Target, Carrier domain-containing protein: MAKVLRDLREREIRLLDELASTLEAPPHLISLISSVLSRQTDVKTEHLQPTDDLWAAGLTSLESVRVMIGLEDELGIEFPTSLLARNTFGSIAAIAEAIGGLLAGTSNTAEGQVGR

Starting minibinder: NPRRRRGRPVTPAEEDAAIREAAPTAEIIVRRRLRSGSLPPSPEAISAERSHLIGYTADEIIDNL

Co-folded model of the target and the binder:
Amino acid sequence: MAKVLRDLREREIRLLDELASTLEAPPHLISLISSVLSRQTDVKTEHLQPTDDLWAAGLTSLESVRVMIGLEDELGIEFPTSLLARNTFGSIAAIAEAIGGLLAGTSNTAEGQVGR
Amino acid sequence: NPRRRRGRPVTPAEEDAAIREAAPTAEIIVRRRLRSGSLPPSPEAISAERSHLIGYTADEIIDNL
């Protein structure tokens, strides 16, 4: 059982690393964050662009903590306290960048920055 | 003085309500971080973490009143 969970976590980390290296909207991560928002908040996600302001869309700080917990559970990561800030949860894209930074810190790849 | 910064004073009852709303979520995070080992199991570390999480959550609740 623990071996299967570790294998799933490693596969998720590799997938997120590949998405970060494309520098385009990573649909698996964006979709995951949207799903957590839909389950844990009253923010309406169906018309939400990845760069839209979540606070203006009605996100509360209590909801942002619920989203953090949901993402920790889905991804097997832990947000450091320094990331618990309004800017981190400003948009789906901002959340994705924070996750990408956490995973890059545990991954020894040079693909976090591509292009000009 | 933080209260004057808001333009209207926050009552003790409003502060207490915001803290009560934030506390269950803060406890969930504290327990998770104790389980993961990133939070030392000392009373001082636990109290500081709880207060920080409640402050983040409650300050936003109060700011939106």

All structures and all gains or losses in binding were computed predictions, and none was checked by experiment.

## Round 1: Ile29Leu/Arg33Glu

In the binder's first helix, Ile29 lay against target Val65, Met68 and Ile69, while Arg33 formed a salt bridge with target Glu78 and hydrogen bonds to Thr81 and the Phe79 backbone. Ile29Leu/Arg33Glu was a far poorer predicted binder than the start, with no reliable placement on the target. Repulsion from target Glu78 was a plausible cause, though neither swap was tested alone.

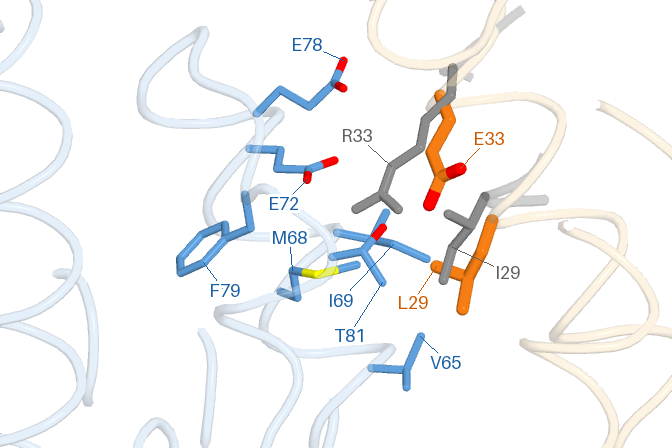
Ile29Leu/Arg33Glu overlaid on the earlier pose near target Val65, Met68 and Glu78, with old side chains gray, new ones orange and target residues blue. These views use one predicted model apiece and draw its polar contacts as dashes; some don't hold up in repeat predictions, and the text doesn't count them.

## Round 2: Arg32Asp

Binder Arg32, also in the first helix, rested on target Ile69 and formed salt bridges with Glu72 and Asp73. Arg32Asp was expected to reduce affinity sharply. No convincing complex emerged, probably because a short acidic side chain now faced two target acids.

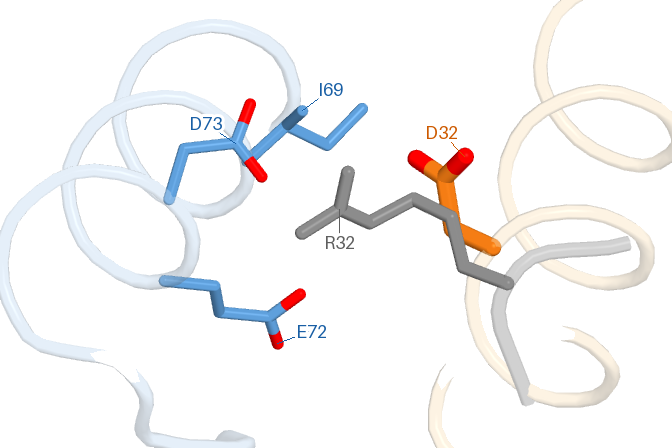
Arg32Asp overlaid on the earlier pose, with target Ile69, Glu72 and Asp73.

## Round 3: Thr57Ile

In the binder's second helix, Thr57 touched target Leu62 and hydrogen-bonded through its backbone to Ser61. Thr57Ile gave a far better predicted binder and became the best design so far. Isoleucine kept both contacts and also reached target Val65. Fuller coverage of this hydrophobic patch likely outweighed the loss of a salt bridge between binder Glu60 and target Arg86.

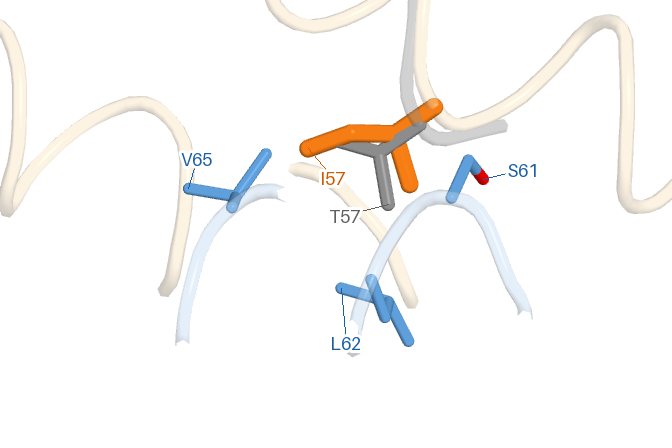
Thr57Ile beside target Ser61, Leu62 and Val65.

## Round 4: Arg32Met/Arg33Glu/Ile57Tyr

The binder's Arg32 and Arg33 together engaged target Glu72, Asp73 and Glu78, and its Ile57 covered target Leu62 and Val65. Arg32Met/Arg33Glu/Ile57Tyr was a much poorer predicted binder than the best design so far and could not be placed with confidence. Lost charge pairing, the bulk of tyrosine or both may have been responsible.

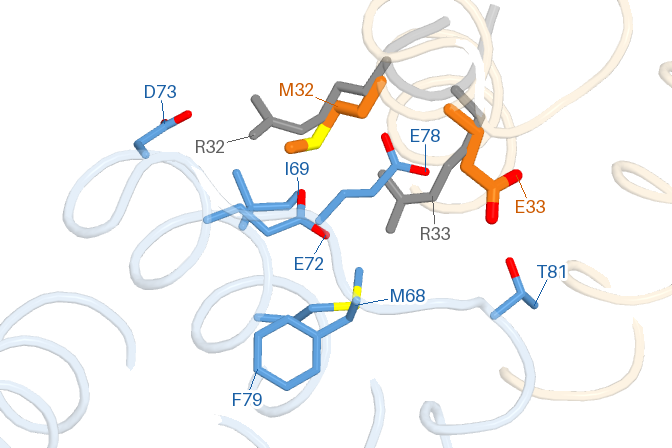
Arg32Met/Arg33Glu superimposed on the earlier pose, near target Glu72, Asp73 and Glu78.

## Round 5: Arg32Glu/Tyr56Gln

Binder Arg32 paired with target Glu72 and Asp73. Tyr56, in the binder's second helix, sat among target Ser61, Val65, Leu84 and Ala85 and hydrogen-bonded to Ser64. Arg32Glu/Tyr56Gln was expected to reduce affinity greatly, and the binding mode became uncertain. Either reversing the charge or removing the broad aromatic ring could have caused this.

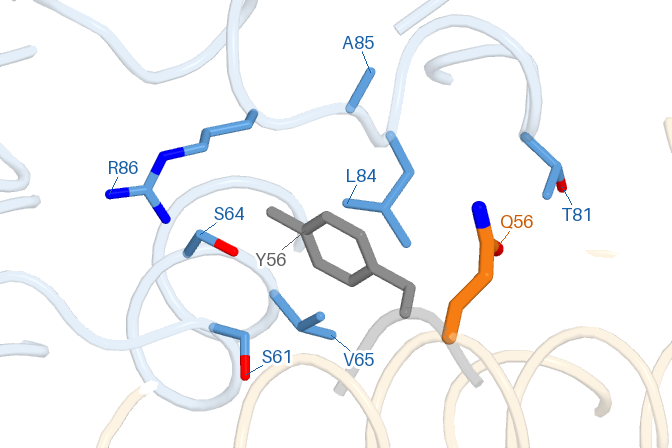
Tyr56Gln on the earlier pose, among target Ser61, Ser64, Val65 and Ala85.

## Round 6: Thr25Tyr/Arg33Asn/Tyr56Asn

Thr25, in the binder's first helix, touched target Leu62 and Val65. Binder Arg33 bridged to target Glu72 and Glu78, and binder Tyr56 bonded to target Ser64. Thr25Tyr/Arg33Asn/Tyr56Asn made a far poorer predicted binder, without a dependable bound structure. The small, neutral asparagines probably replaced neither the charge nor the ring, while the effect of Tyr25 could not be separated.

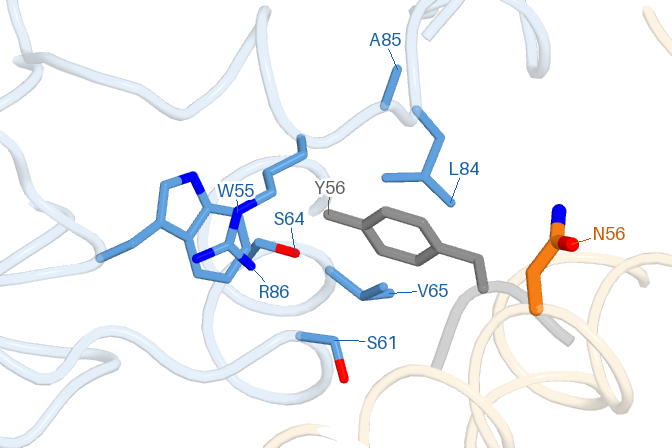
Tyr56Asn laid onto the earlier pose, with target Ser64, Val65, Leu84 and Ala85.

## Round 7: Leu53Lys/Ile57Met

In the binder's second helix, Leu53 only grazed target Leu84, while Ile57 lay on target Leu62 and Val65. Leu53Lys/Ile57Met was expected to reduce affinity substantially. Methionine retained isoleucine's partners, and lysine met target Leu84 and hydrogen-bonded to Thr81. However, binder Glu49 and Glu60 lost their hydrogen bonds to target Thr81 and Ser61, respectively, which may have cost more than lysine added.

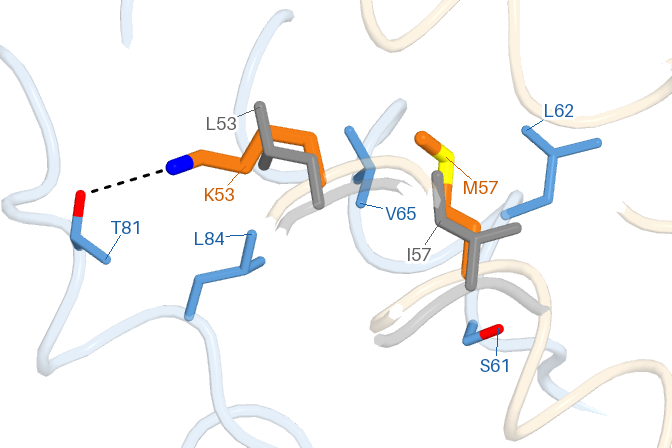
Leu53Lys/Ile57Met with target Leu62, Val65, Thr81 and Leu84.

## Round 8: Glu21Ile/Thr25Met/Tyr56Gln

Glu21 and Thr25 of the binder's first helix both contacted target Leu62, and binder Tyr56 spanned target Ser61, Val65, Leu84 and Ala85. With Glu21Ile/Thr25Met/Tyr56Gln, the design was a much poorer predicted binder and had no clear docking position. Suspicion fell on losing the tyrosine, as in rounds 5 and 6, although that change was not isolated.

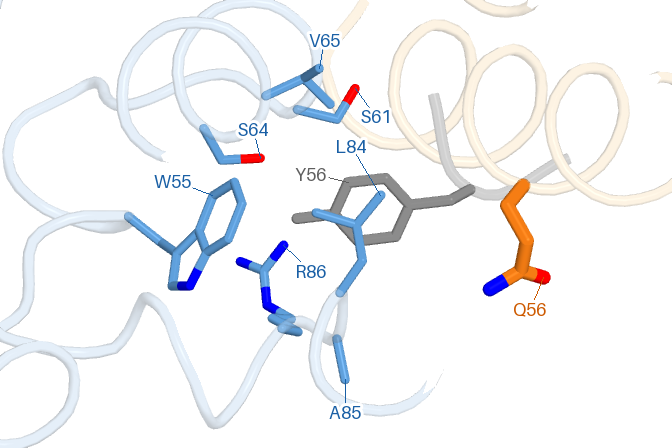
Tyr56Gln overlaid on the earlier pose, near target Ser61, Ser64 and Leu84.

## Round 9: Glu21Arg/Glu60Asp

Binder Glu21 leaned on target Leu62. Glu60, in the binder's second helix, touched target Thr60 and hydrogen-bonded to the side chain and backbone of Ser61. Glu21Arg/Glu60Asp was expected to enhance affinity, and both swaps were carried forward. Aspartate kept the bond to the target Ser61 backbone and restored the salt bridge to Arg86. Binder Arg21 only brushed target Leu62, and binder Ile57 lost its backbone bond to target Ser61. The shorter acid seemed the likelier contributor, but the swaps were only tested together.

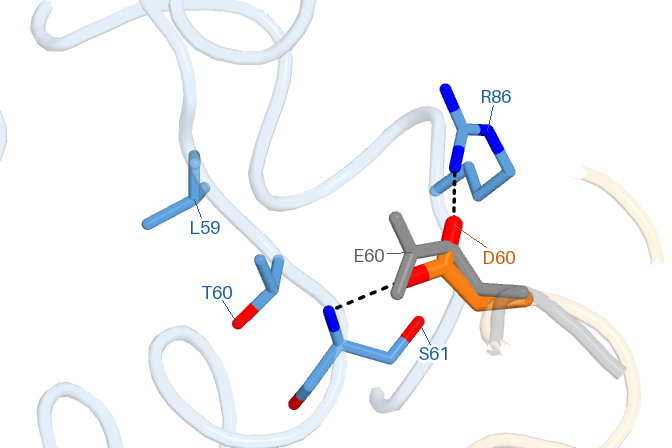
Glu60Asp beside target Thr60, Ser61 and Arg86.

## Round 10: Arg32Ile/Ser36His/Asp60Gln

Binder Arg32 paired with target Glu72 and Asp73, and binder Asp60 with target Arg86. Ser36, late in the binder's first helix, hydrogen-bonded to target Glu78. Arg32Ile/Ser36His/Asp60Gln was a far poorer predicted binder than the new best design so far. No trustworthy complex formed, perhaps because both helices gave up a charged anchor.

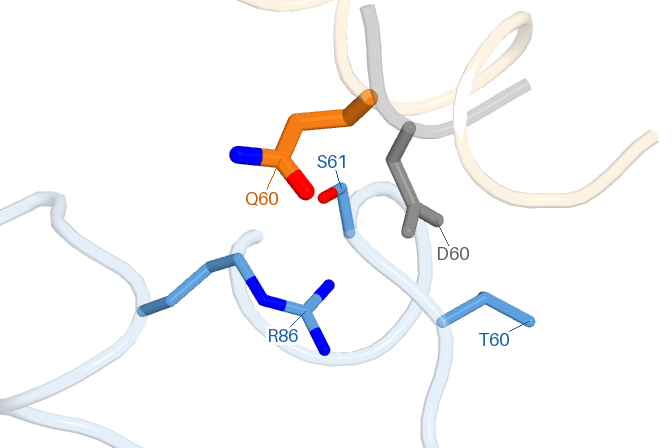
Asp60Gln superimposed on the earlier pose, with target Thr60, Ser61 and Arg86.

## Round 11: Arg32Gly/Ile57Tyr/Asp60Ala

The binder's Arg32 and Asp60 held those same salt bridges, while its Ile57 covered target Leu62 and Val65. Arg32Gly/Ile57Tyr/Asp60Ala was expected to reduce affinity steeply and left the binder's position unresolved. Beyond the missing charges, glycine may have loosened the first helix and tyrosine may have crowded the hydrophobic patch.

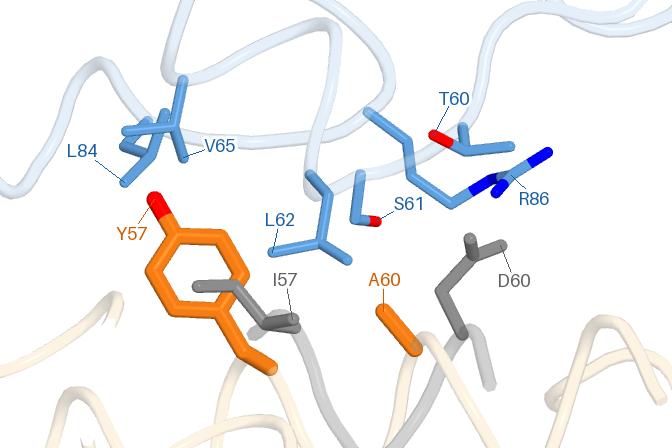
Ile57Tyr/Asp60Ala on the earlier pose, near target Ser61, Leu62, Val65 and Arg86.

## Round 12: His52Lys/Tyr56Glu

His52, in the binder's second helix, rested against target Thr81. One turn along, Tyr56 hydrogen-bonded to target Ser61 and Ser64 and contacted Val65, Leu84 and Ala85. His52Lys/Tyr56Glu produced a much poorer predicted binder, with no credible bound arrangement. A charged glutamate was probably ill suited to the ring's largely nonpolar surroundings, though lysine may have contributed.

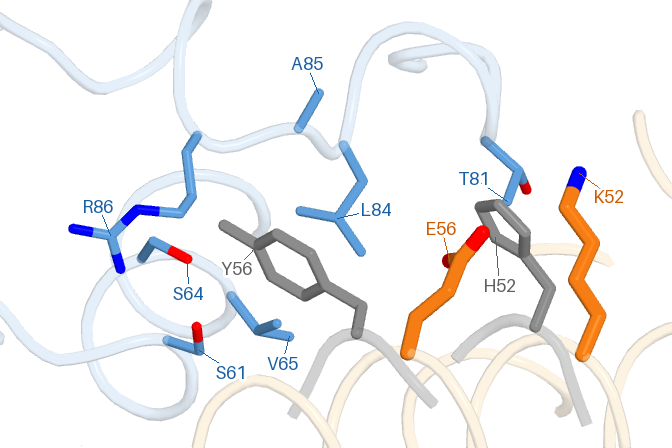
His52Lys/Tyr56Glu laid onto the earlier pose, with target Ser64, Val65, Thr81 and Leu84.

## Round 13: Ile28Glu/Ser38Ala/Tyr56Leu

Ile28 in the binder's first helix skimmed target Ile69, and Ser38 in the following loop hydrogen-bonded to target Glu78. Binder Tyr56 occupied its site beside target Ser64 and Val65. Ile28Glu/Ser38Ala/Tyr56Leu was expected to reduce affinity greatly. Glutamate settled against target Ile69, but alanine lost the loop's hydrogen bond and leucine made only glancing contact with target Thr81 and Leu84. Binder Ile29 and Ile57 also slipped off target Ile69 and Leu62, respectively, suggesting a wider loosening.

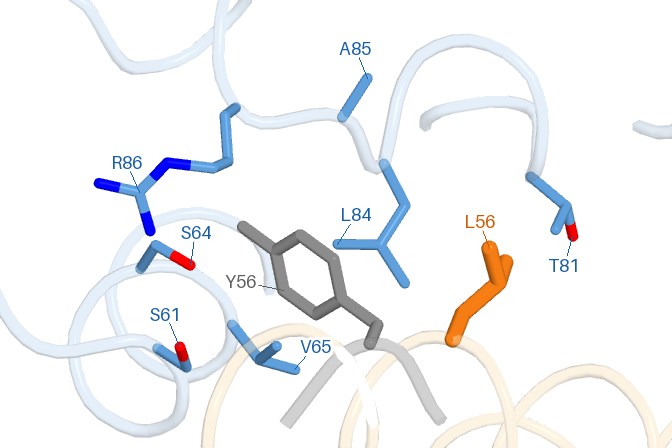
Tyr56Leu among target Ser64, Val65, Thr81 and Leu84.

## Round 14: Thr25Val/Arg32Asn/Asp60Gln

Binder Thr25 touched target Leu62 and Val65, while binder Arg32 and Asp60 supplied salt bridges to target Glu72, Asp73 and Arg86. Thr25Val/Arg32Asn/Asp60Gln was a far poorer predicted binder and could not be docked reliably. Valine is close to threonine in shape, so trading two charges for neutral amides seemed the more likely cause.

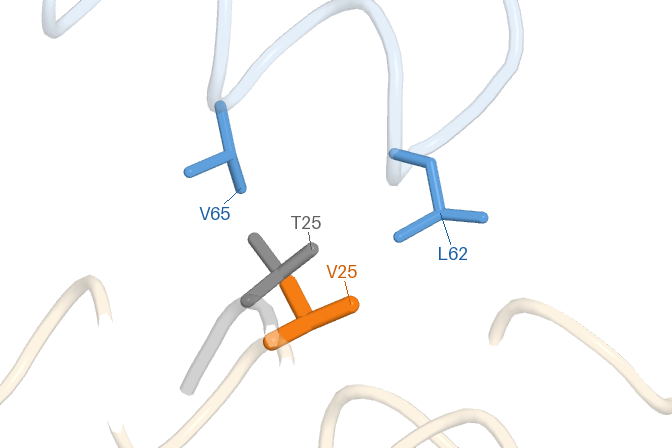
Thr25Val overlaid on the earlier pose, beside target Leu62 and Val65.

## Round 15: Glu49Asp/Ile57Trp

In the binder's second helix, Glu49 touched and hydrogen-bonded to target Thr81, and Ile57 sat on target Leu62 and Val65. Glu49Asp/Ile57Trp was expected to reduce affinity sharply, and the modelled complex was uncertain. Tryptophan may have been too large for the space isoleucine filled, and aspartate may have fallen short of the target threonine.

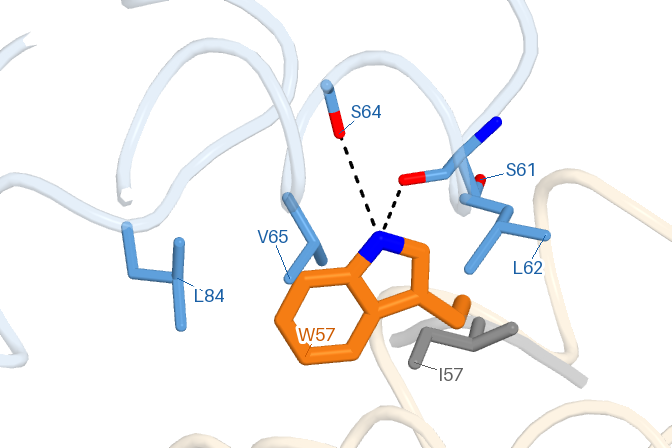
Ile57Trp with target Ser61, Leu62, Val65 and Leu84.

## Round 16: Asp60Ile

Binder Asp60 hydrogen-bonded to the backbone of target Ser61 and paired with Arg86. Asp60Ile alone made a much poorer predicted binder. Isoleucine lay against target Trp55 and Ser61 but could make neither polar interaction, and binder Tyr56 lost its hold on target Ser61. Nonpolar contact apparently could not substitute for an acid here.

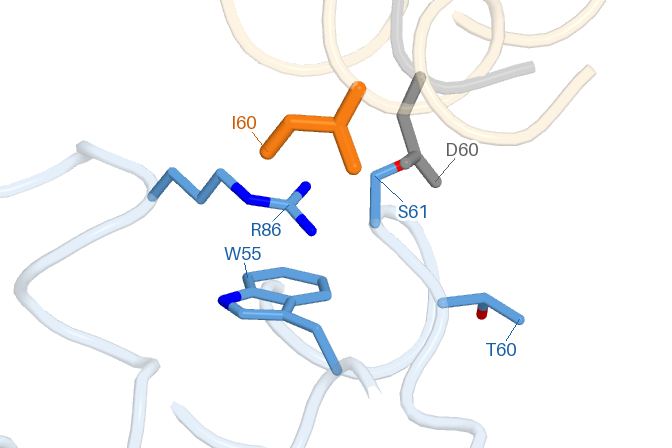
Asp60Ile beside target Trp55, Thr60, Ser61 and Arg86.

## Round 17: Thr25Leu/Ile29Val/Glu49Leu

Binder Thr25 and Ile29 together covered target Leu62, Val65, Met68 and Ile69, and binder Glu49 hydrogen-bonded to target Thr81. Thr25Leu/Ile29Val/Glu49Leu was a better predicted binder and became the best design so far. Leu25 kept threonine's partners and added target Arg66, while Val29 held target Met68 and Ile69 but released Val65. Leu49 scarcely met target Thr81, and binder His52 gained a hydrogen bond to the target Leu84 backbone. That bond and the longer reach of Leu25 may have helped, but no single swap could be credited.

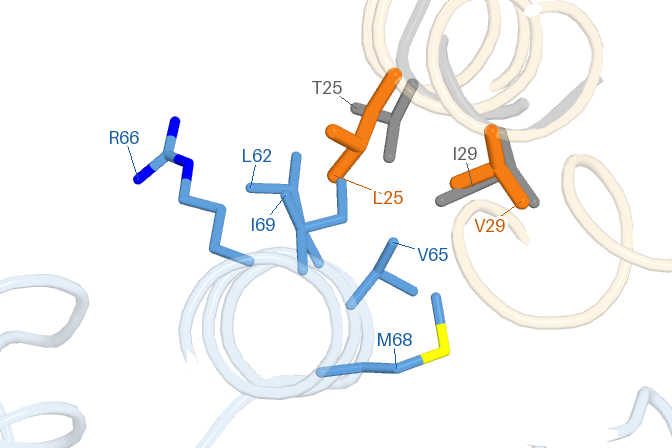
Thr25Leu/Ile29Val with target Leu62, Val65, Arg66, Met68 and Ile69.

## Round 18: Val29Lys/Tyr56Phe

Binder Val29 contacted target Met68 and Ile69, and binder Tyr56 still hydrogen-bonded to target Ser64. Val29Lys/Tyr56Phe was expected to reduce affinity greatly and yielded no well-defined complex. Lysine brought a charge to a hydrophobic surface, and phenylalanine kept the ring without its hydroxyl. Either could have explained the decline.

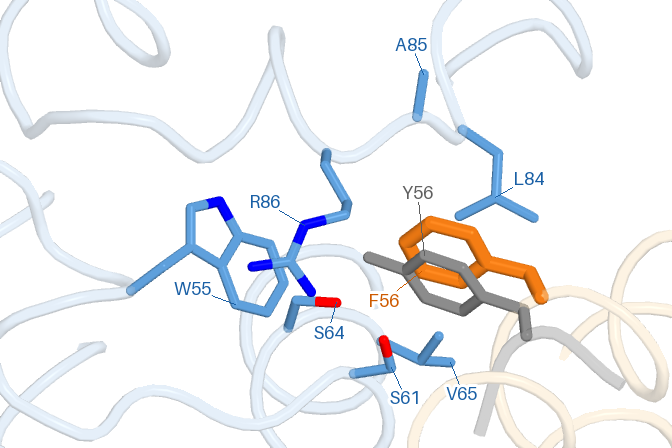
Tyr56Phe among target Ser61, Ser64, Val65 and Ala85.

## Round 19: Arg32Met/Ser38Arg/Ile57Met

Binder Arg32 bridged to target Glu72 and Asp73, binder Ser38 bonded to target Glu78, and binder Ile57 lay on target Leu62 and Val65. Arg32Met/Ser38Arg/Ile57Met was a far poorer predicted binder. Met32 still touched target Ile69 but made no salt bridges, Arg38 met target Glu78 without a hydrogen bond, and Met57 kept isoleucine's partners while adding target Ser61. The lost polar interactions probably outweighed the contacts gained.

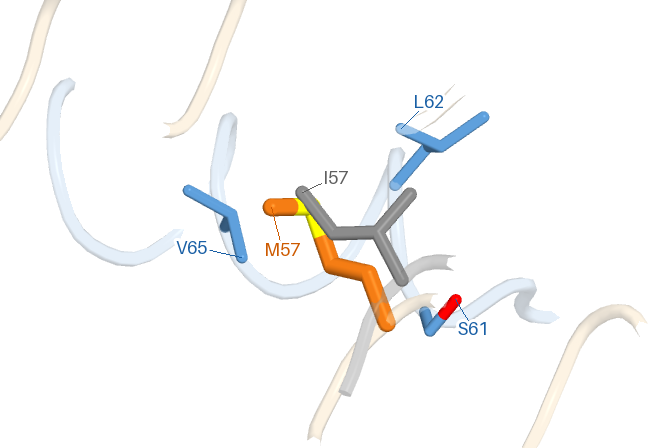
Ile57Met beside target Ser61, Leu62 and Val65.

## The best design

The round 17 design ranked highest and was a far better predicted binder than the start. It carried Glu21Arg/Thr25Leu/Ile29Val/Glu49Leu/Thr57Ile/Glu60Asp.

Final sequence: NPRRRRGRPVTPAEEDAAIRRAAPLAEIVVRRRLRSGSLPPSPEAISALRSHLIGYIADDIIDNL

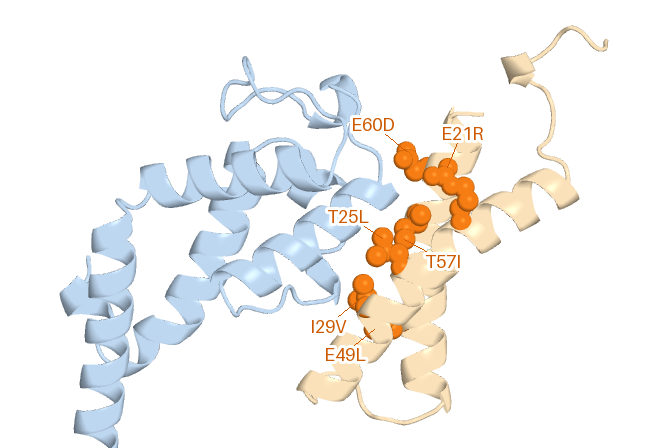
The whole final complex, with the target pale blue, the binder pale orange and side chains that differ from the start as orange spheres.

## What the target wants

The predictions favored a hydrophobic center flanked by complementary charges. Binder Leu25, Val29 and Ile57 covered target Leu62, Val65, Met68 and Ile69 with modestly sized aliphatic side chains, and Ile57 was the only gain traced to a single swap. Beside them, binder Tyr56 supplied a ring and a hydrogen bond to target Ser64. Every variant lacking it fared much worse, although each also carried other swaps.

On one flank, the predictions favored binder Arg32 and Arg33 facing target Glu72, Asp73 and Glu78, supported by binder Ser36 and Ser38. On the other, they favored an acid at binder position 60 near target Ser61 and Arg86, with aspartate in the best design. Binder His52 contacted target Thr81 and Leu84, whereas binder positions 21 and 49 ended with little contact.

The clearest things to avoid were an acid at binder position 32 and a nonpolar residue at 60, each tested alone. Combined swaps also argued, less directly, against removing either arginine at 32 or 33, replacing Tyr56, placing a charge at 29, or putting methionine or a large aromatic residue at 57.